# Designing a minibinder against Brevibacterium IbpA

The target is the molecular chaperone IbpA (HSP20 family) from an unclassified Brevibacterium.

Target sequence: MKETTRDSDVSRLQDLIDHSHLKSIDYYEVSARRFESESPAGESGNVSIDLAVRSDESEFGIRLTGTADFPQGQATVSVAGEYEAEDGFVVHERTVRHFANEVGVMTVLPYLREGVATITAKVFGSPVHLPIIPRGEITIDLEDPDSRESD

Starting binder: MDFEKALQEIMEKYGVSEEEIKEKALELVNDFPGIRYFFKDKGLSPEEMVELLFKLMAGGIELPPIEQSFLEDIKAYFIYKLEQKLKNQ

The predicted pose of the binder on its target:
């Protein structure tokens, strides 16, 4: 019986779950700027969220970067869940990407949400609230277009 | 979200009992890596995870803001995935 790529991905994800732990939540950027002569309060803006992963030997990270672009200002928060795998466990970039989609985003998103709301409350004069994400709408492709870098 | 109301609407829509909902919830926890990772190292069985999760989602316990934010994401995801499972029966 042939093992599919999906079956291999699921098995490797479970192994990573079983052999890793969240070490810390690290903020890489918390910044905001209020614009002079801005539009009246209540005008809409845009929020975007970017997902990135990295791995290095027995460590890996799931990073969310939220950007709020509003008439009254701009804010950026970048925060990561930093994970450590057990000694001798091989951490594959593809499996880290799968982990990000299934575990990491949900773990880190609350911290991003709180960070954005806090800094915009202070700098914009009112908080920007990120939406509730009912499923993994923030995802990354398991195959990196530049996979040669991960080899 | 109003988790109990959302569950009641699903039970009416698909004609399922609370017992059937709990059975589907157990399947979701077994296949829900983010929840299992959240409860990792607490020594909970899948059944205990479902029970604790339902108590938290019912809103009887006040949580710190970060944990409450996580819980709201979990509520939305759980309702969505539960409905998907029931559609496929």
């Amino acid at each position: 019986m042939k093992e599919t790529t999906r079956d291999s991905d699921v098995s490797r994800l479970q192994d990573l779950i079983d052999h890793s732990h969240l070490k810390s939540i690290d903020y890489y950027e918390v910044s905001a700027r209020r614009f002079e002569s801005e539009s009246p309060a209540g005008e809409s803006g845009n929020v975007s969220i970017d997902l990135a992963v990295r791995s290095d030997e027995s460590e890996f990270g799931i990073r969310l970067t939220g950007t709020a672009d509003f008439p009254q200002g701009q804010a950026t928060v970048s925060v990561a869940g930093e994970y450590e795998a057990e000694d001798g466990f091989v951490v594959h970039e593809r499996t880290v990407r799968h982990f990000a989609n299934e575990v990491g985003v949900m773990t880190v998103l609350p911290y991003l949400r709180e960070g954005v709301a806090t800094i915009t409350a202070k700098v914009f004069g009112s908080p920007v609230h990120l939406p509730i994400i009912p499923r993994g709408e923030i995802t990354i492709d398991l195959e990196d277009p530049d996979s040669r870098e991960s080899d | 979200m109003d988790f109990e109301k959302a569950l009641q609407e699903i039970m009416e829509k698909y004609g399922v009992s609370e017992e059937e909902i709990k059975e589907k919830a157990l399947e979701l926890v077994n296949d829900f890596p983010g929840i299992r990772y959240f409860f990792k190292d607490k020594g909970l069985s899948p059944e205990e995870m479902v029970e604790l999760l339902f108590k938290l989602m019912a809103g009887g316990i006040e949580l710190p803001p970060i944990e409450q934010s996580f819980l709201e994401d979990i509520k939305a995801y759980f309702i969505y995935k539960l409905e998907q499972k029931l559609k496929n029966q």

All structures and effects on binding described here are computed, and none has been tested experimentally.

## The Ile17 patch and the Pro110 region

The first step is Tyr37Ile, in the binder's third helix. The tyrosine rests against target Ile17, Tyr83, Phe99 and Val103 and hydrogen-bonds to Ser20. The variant scores far below the starting baseline and has no reliable docked position. Isoleucine is shorter and lacks a hydroxyl, so it probably can neither fill this patch nor reach its polar edge.

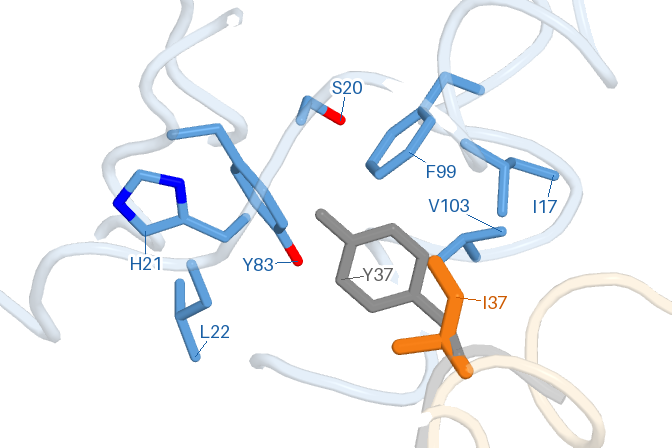
Tyr37Ile near Ile17, Ser20, Tyr83 and Phe99, with the old side chain gray, the new one orange and target residues blue. Each close-up shows one of several predicted models, with close polar atoms joined by dashes; the text goes by what most predictions agree on, which may be fewer bonds.

Next door, Arg36Lys replaces an arginine that hydrogen-bonds to target Gln14. The score is essentially unchanged, and the baseline stays. Lysine only brushes Gln14, and binder Asp73 loses its bond to the target's Ile133 backbone, suggesting that neither hydrogen bond is critical.

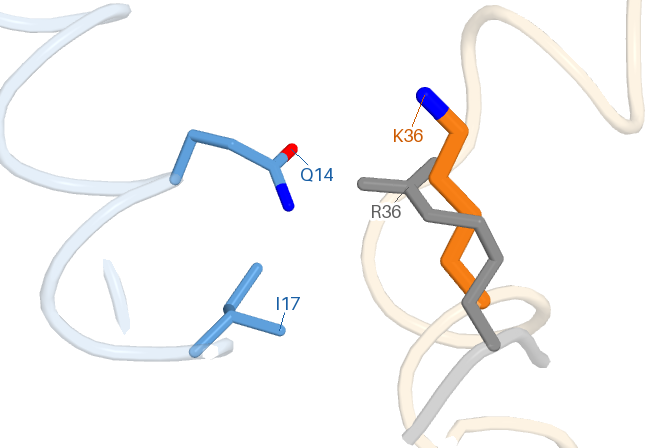
Arg36Lys beside target Gln14 and Ile17.

In the binder's fifth helix, Asp73Asn alters a residue that forms a salt bridge with target Arg113 and a hydrogen bond with the Ile133 backbone. The modelled interaction gets weaker, and the binder's placement becomes uncertain. A short, neutral amide may hold Arg113 less well than the carboxylate does.

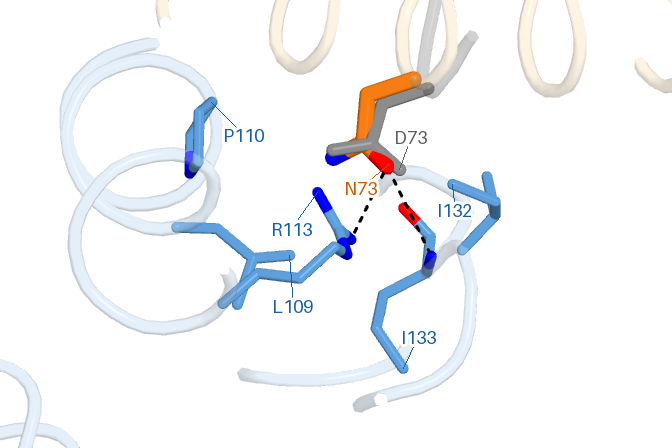
Asp73Asn with target Arg113 and Ile133.

Ala76Met lengthens a side chain that just grazes Ile132 in a target loop. It scores level with the baseline and is not kept. Methionine does lie against Ile132, but extra contact there appears to be worth little.

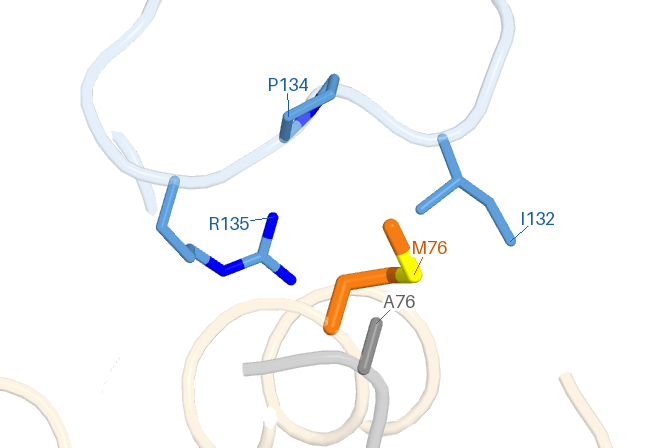
Ala76Met next to target Ile132, Pro134 and Arg135.

Phe70Val removes a fifth-helix ring that sits on target Met106 and Pro110. The design falls far below the baseline, with no dependable pose. Valine is also hydrophobic, but is probably too small to cover this nonpolar stretch of target helix.

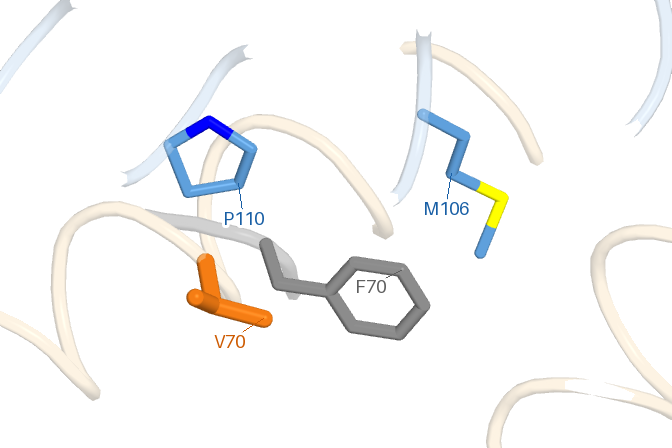
Phe70Val opposite target Met106 and Pro110.

## Glu102, Met106 and the Ile132 loop

Gly34Ala adds a methyl group in the third helix, where the binder's backbone hydrogen-bonds to that of target Glu102. The modelled interaction gets stronger, making this the new baseline. Alanine preserves the bond and adds contact with Met106. It likely fills a small gap, and may also steady the helix better than glycine.

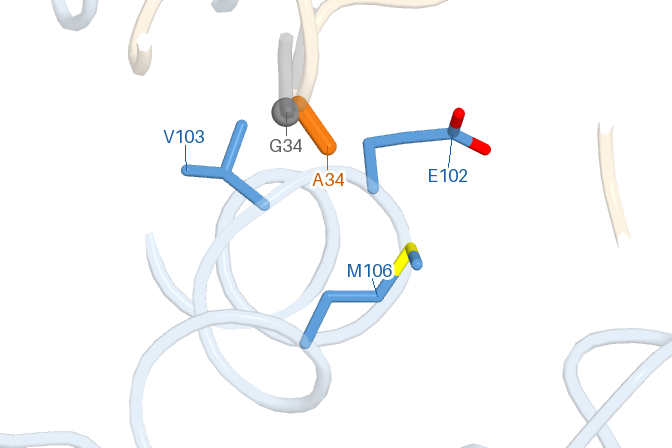
Gly34Ala among target Glu102, Val103 and Met106.

Tyr77Phe takes the hydroxyl off a fifth-helix residue in marginal contact with target Pro134, Arg135 and Gly136. The score holds steady, so the baseline stands. The ring now meets Met106 and Arg135, but binder Tyr80 stops packing against Arg135, and binder Lys81 comes close to its like charge. These gains and losses may cancel.

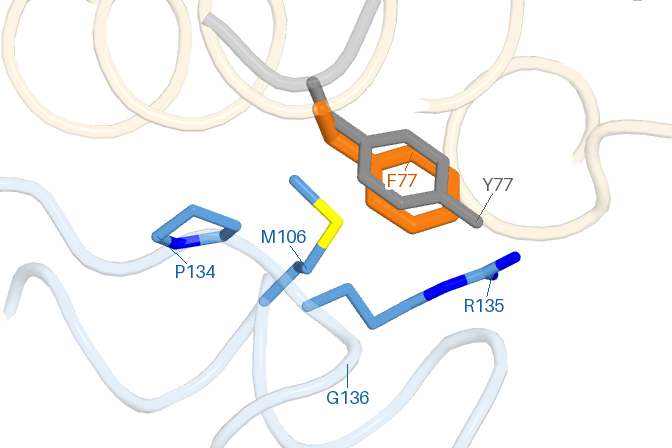
Tyr77Phe with target Met106, Pro134 and Arg135.

The next swap, Glu72Val, changes a fifth-helix glutamate that only skims target Ile132. It scores below the baseline. Valine makes no lasting target contact, and binder Tyr80 again loses its packing on Arg135. That loss also accompanied the neutral Tyr77Phe, so the contacts offer no clear explanation.

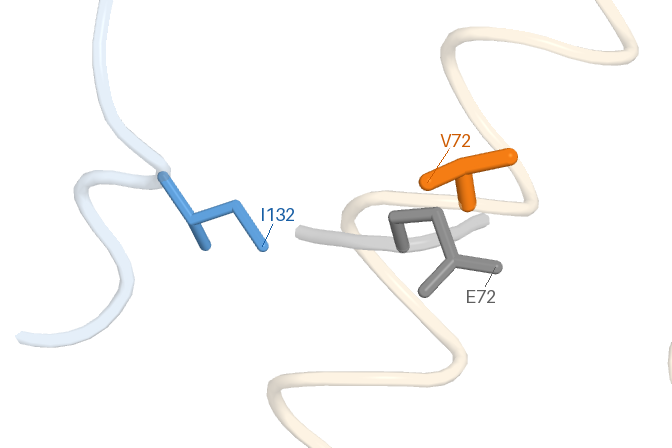
Glu72Val near target Ile132.

In the third helix, Pro33Phe replaces a proline that currently lies against target Ile17 and Glu102. This step scores above the baseline and is carried forward. Phenylalanine keeps those partners and reaches Leu13, while binder Tyr37 gains a hydrogen bond to the target's Leu22 backbone. The larger ring plausibly covers more of the helix face formed by Leu13 and Ile17.

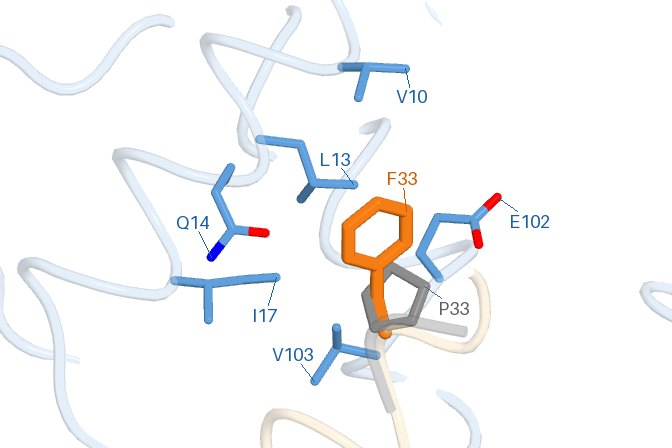
Pro33Phe against target Leu13, Ile17 and Glu102.

Ile74Ala trims a fifth-helix side chain resting on target Met106. The modelled interaction strengthens, and the swap joins the baseline. Alanine hardly reaches Met106, and Tyr37 gives up its bond to Leu22, so the contacts do not account for the gain. Relief of crowding around Met106 is one possibility.

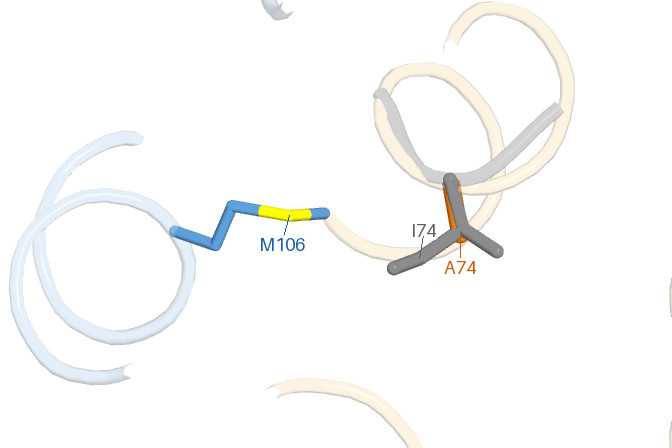
Ile74Ala beside target Met106.

## Around Arg113

Asp73Gln returns to the aspartate that pairs with target Arg113 and bonds to the Ile133 backbone. The variant scores about even with the baseline, which keeps aspartate. Glutamine hydrogen-bonds to Arg113 and the Met106 backbone, and lies along Leu109, Pro110 and Ile132. Its extra reach may make up for the missing charge in a way asparagine could not, though the two were tried on different baselines.

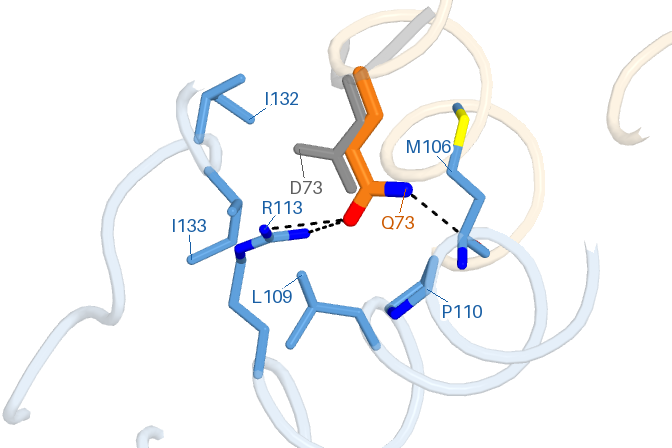
Asp73Gln among target Met106, Leu109, Pro110, Arg113 and Ile132.

Ile66Val/Asp73Gly shortens two fifth-helix residues: the isoleucine on target Pro110 and Tyr111, and the aspartate bonded to Arg113 and Ile133. Together they make the modelled interaction much weaker. Valine retains only Tyr111, while glycine merely grazes Met106 and Ile132. Lost packing, the lost salt bridge and a more flexible helix could all contribute, and this step cannot separate them.

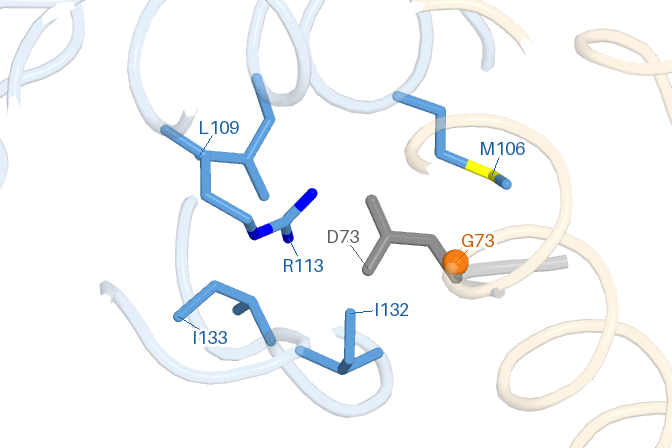
Asp73Gly near target Met106, Arg113 and Ile132.

Asp73Ile puts a hydrocarbon in place of the same partner of Arg113 and Ile133. The result is far below the baseline. Isoleucine nestles against target Met106, Leu109 and Pro110 but offers Arg113 no bond. Compared with glutamine, this suggests that packing helps here only if the arginine also keeps a polar partner.

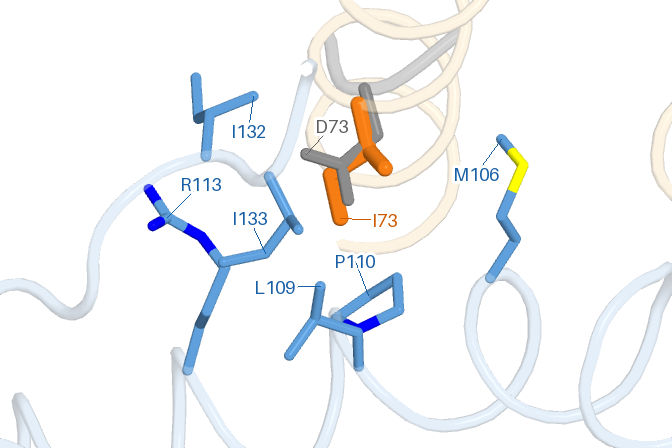
Asp73Ile with target Met106, Leu109, Pro110 and Arg113.

## The Met106 surface and the interface margins

Asp31Arg/Tyr77Ile combines a swap in the binder's second helix, where aspartate lightly touches target Glu102, with one at the tyrosine now resting on target Pro134. The pair scores above the baseline, and both swaps are kept. Ile77 packs against Met106, while Arg31 remains at the fringe of Glu102. Either the new packing or a more favorable charge near the glutamate could be responsible, as neither swap is tried alone.

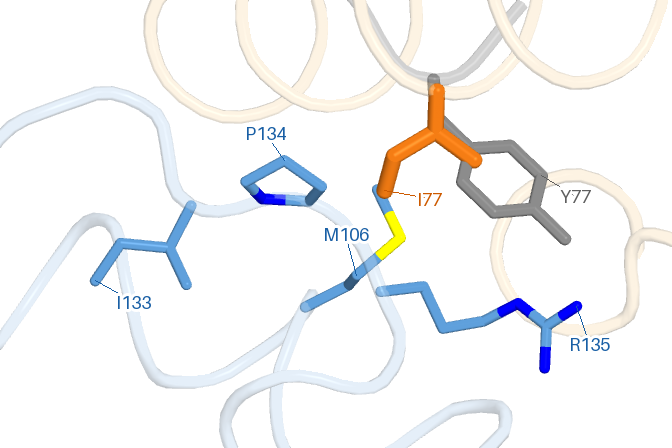
Tyr77Ile with target Met106 and Pro134.

Arg36Tyr changes an arginine that by now makes only glancing contact with target Gln14. The modelled interaction weakens sharply, and no convincing pose emerges. So slight a contact does not explain the drop. Since lysine was tolerated, the position may prefer a flexible, positive side chain to a rigid ring.

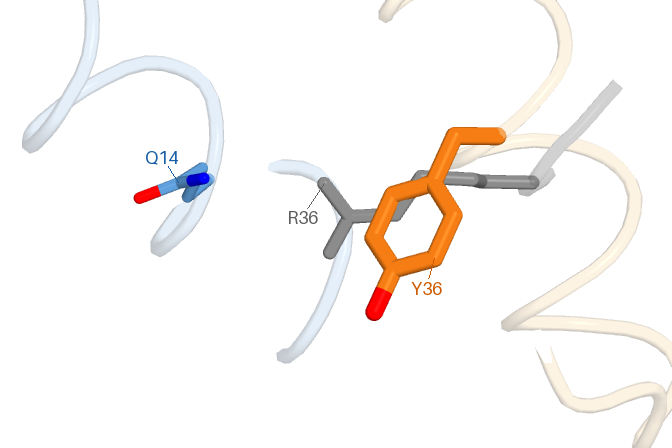
Arg36Tyr near target Gln14, with the variant superimposed on the earlier design's pose.

Glu72Tyr revisits the glutamate at the edge of target Ile132. It scores below the baseline, even though tyrosine packs against Ile132. With valine also losing, glutamate may contribute through its charge or its support of the helix rather than through direct contact.

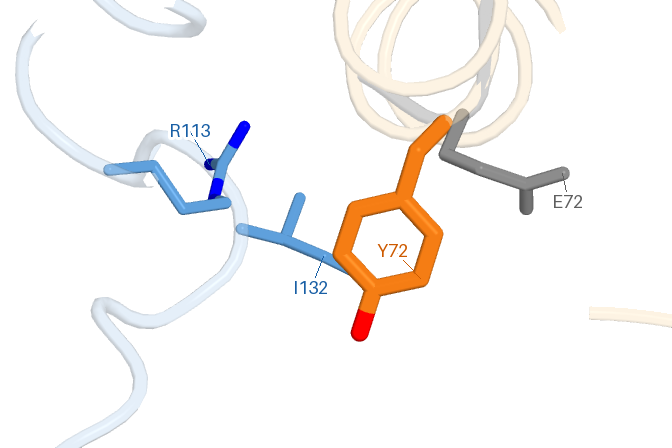
Glu72Tyr beside target Arg113 and Ile132.

Lys40Ser shortens a binder loop residue that hydrogen-bonds to the backbone of target Ile17 and Ser20. The score drops far below the baseline, and the binder has no well-defined placement. Lysine's long, charged side chain suits the carbonyls exposed where a helix ends, and serine probably cannot reach them.

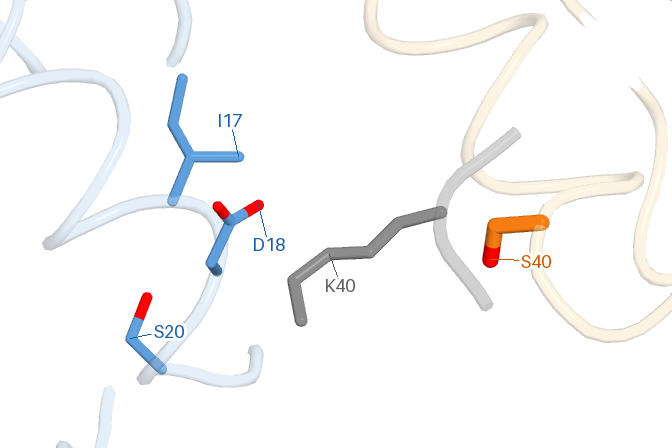
Lys40Ser near target Ile17, Asp18 and Ser20, with the variant overlaid on the earlier design's pose.

Phe70Arg exchanges the ring on target Met106 for a long, charged side chain. The modelled interaction becomes much weaker, without a trustworthy pose. Taken with the valine result, this suggests that the site needs both bulk and nonpolar character.

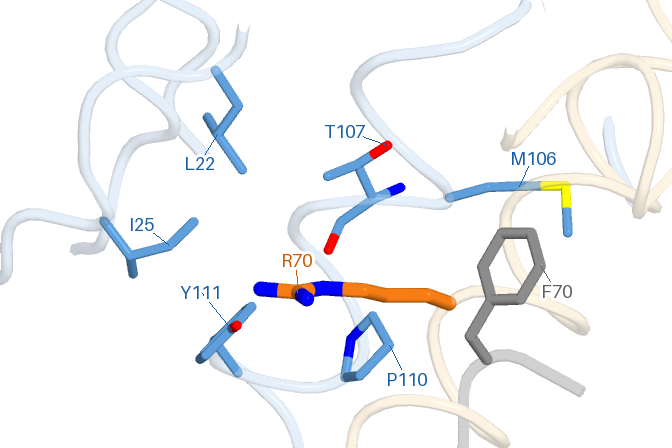
Phe70Arg near target Met106, Pro110 and Tyr111, with the variant placed in the earlier design's pose.

Arg31Thr replaces the recently added arginine, which has only faint contact with target Glu102. The variant scores far below the baseline and cannot be docked with confidence. The contacts leave this unexplained. Lost attraction to Glu102 may matter, as may threonine's poor fit in a helix, but the result does not show that arginine caused the earlier gain.

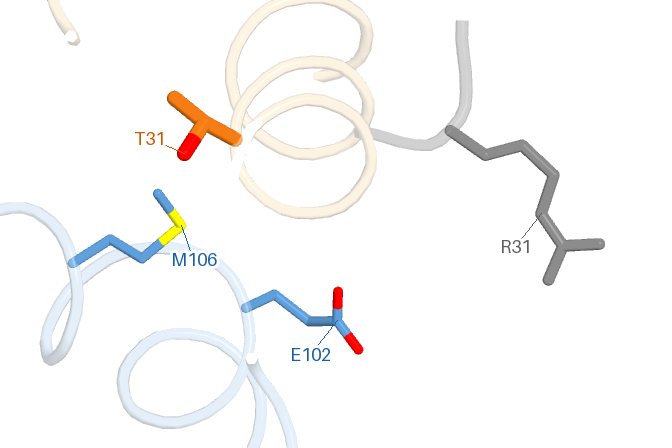
Arg31Thr near target Glu102 and Met106, with the variant aligned to the earlier design's pose.

## What the predictions favor

The best design carries Asp31Arg/Pro33Phe/Gly34Ala/Ile74Ala/Tyr77Ile. It scores far above the starting binder, and its interface is modelled with confidence.

Final binder: MDFEKALQEIMEKYGVSEEEIKEKALELVNRFFAIRYFFKDKGLSPEEMVELLFKLMAGGIELPPIEQSFLEDAKAIFIYKLEQKLKNQ

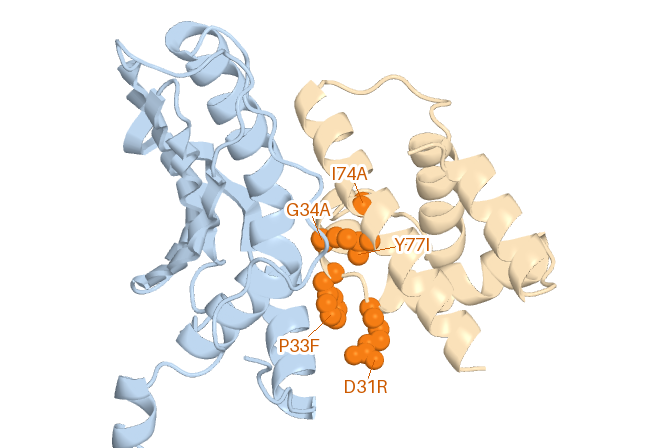
The final complex, with the target pale blue, the binder pale orange and side chains that differ from the start as orange spheres.

On one side of the site, the predictions favor aromatic residues backed by polar anchors. Binder Phe33 covers target Leu13 and Ile17. Binder Tyr37 fills the patch formed by Ile17, Tyr83, Phe99 and Val103 while bonding to Ser20 and the His21 backbone, and binder Lys40 reaches the backbone of Ile17 and Ser20.

Target Met106 is the nonpolar hub, contacted by binder Phe32, Ala34, Phe70 and Ile77. Size matters by position: a large hydrophobic ring is favored at 70, while alanine outscores glycine at 34 and isoleucine at 74. Position 34 also supplies the backbone bond to target Glu102.

Farther along, binder Ile66 covers target Pro110 and Tyr111, while binder Ser69 and Asp73 engage Arg113. Position 73 appears to need a polar group that reaches this arginine, with aspartate and glutamine scoring alike.

The predictions argue against shortening binder residues 37, 40 or 70, and against asparagine or isoleucine at 73. Added packing on target Ile132 from positions 72 or 76 brings no predicted benefit. Charged residues at the margins also deserve care: the models favor keeping Arg31, Glu72 and either arginine or lysine at 36, despite how little they touch the target.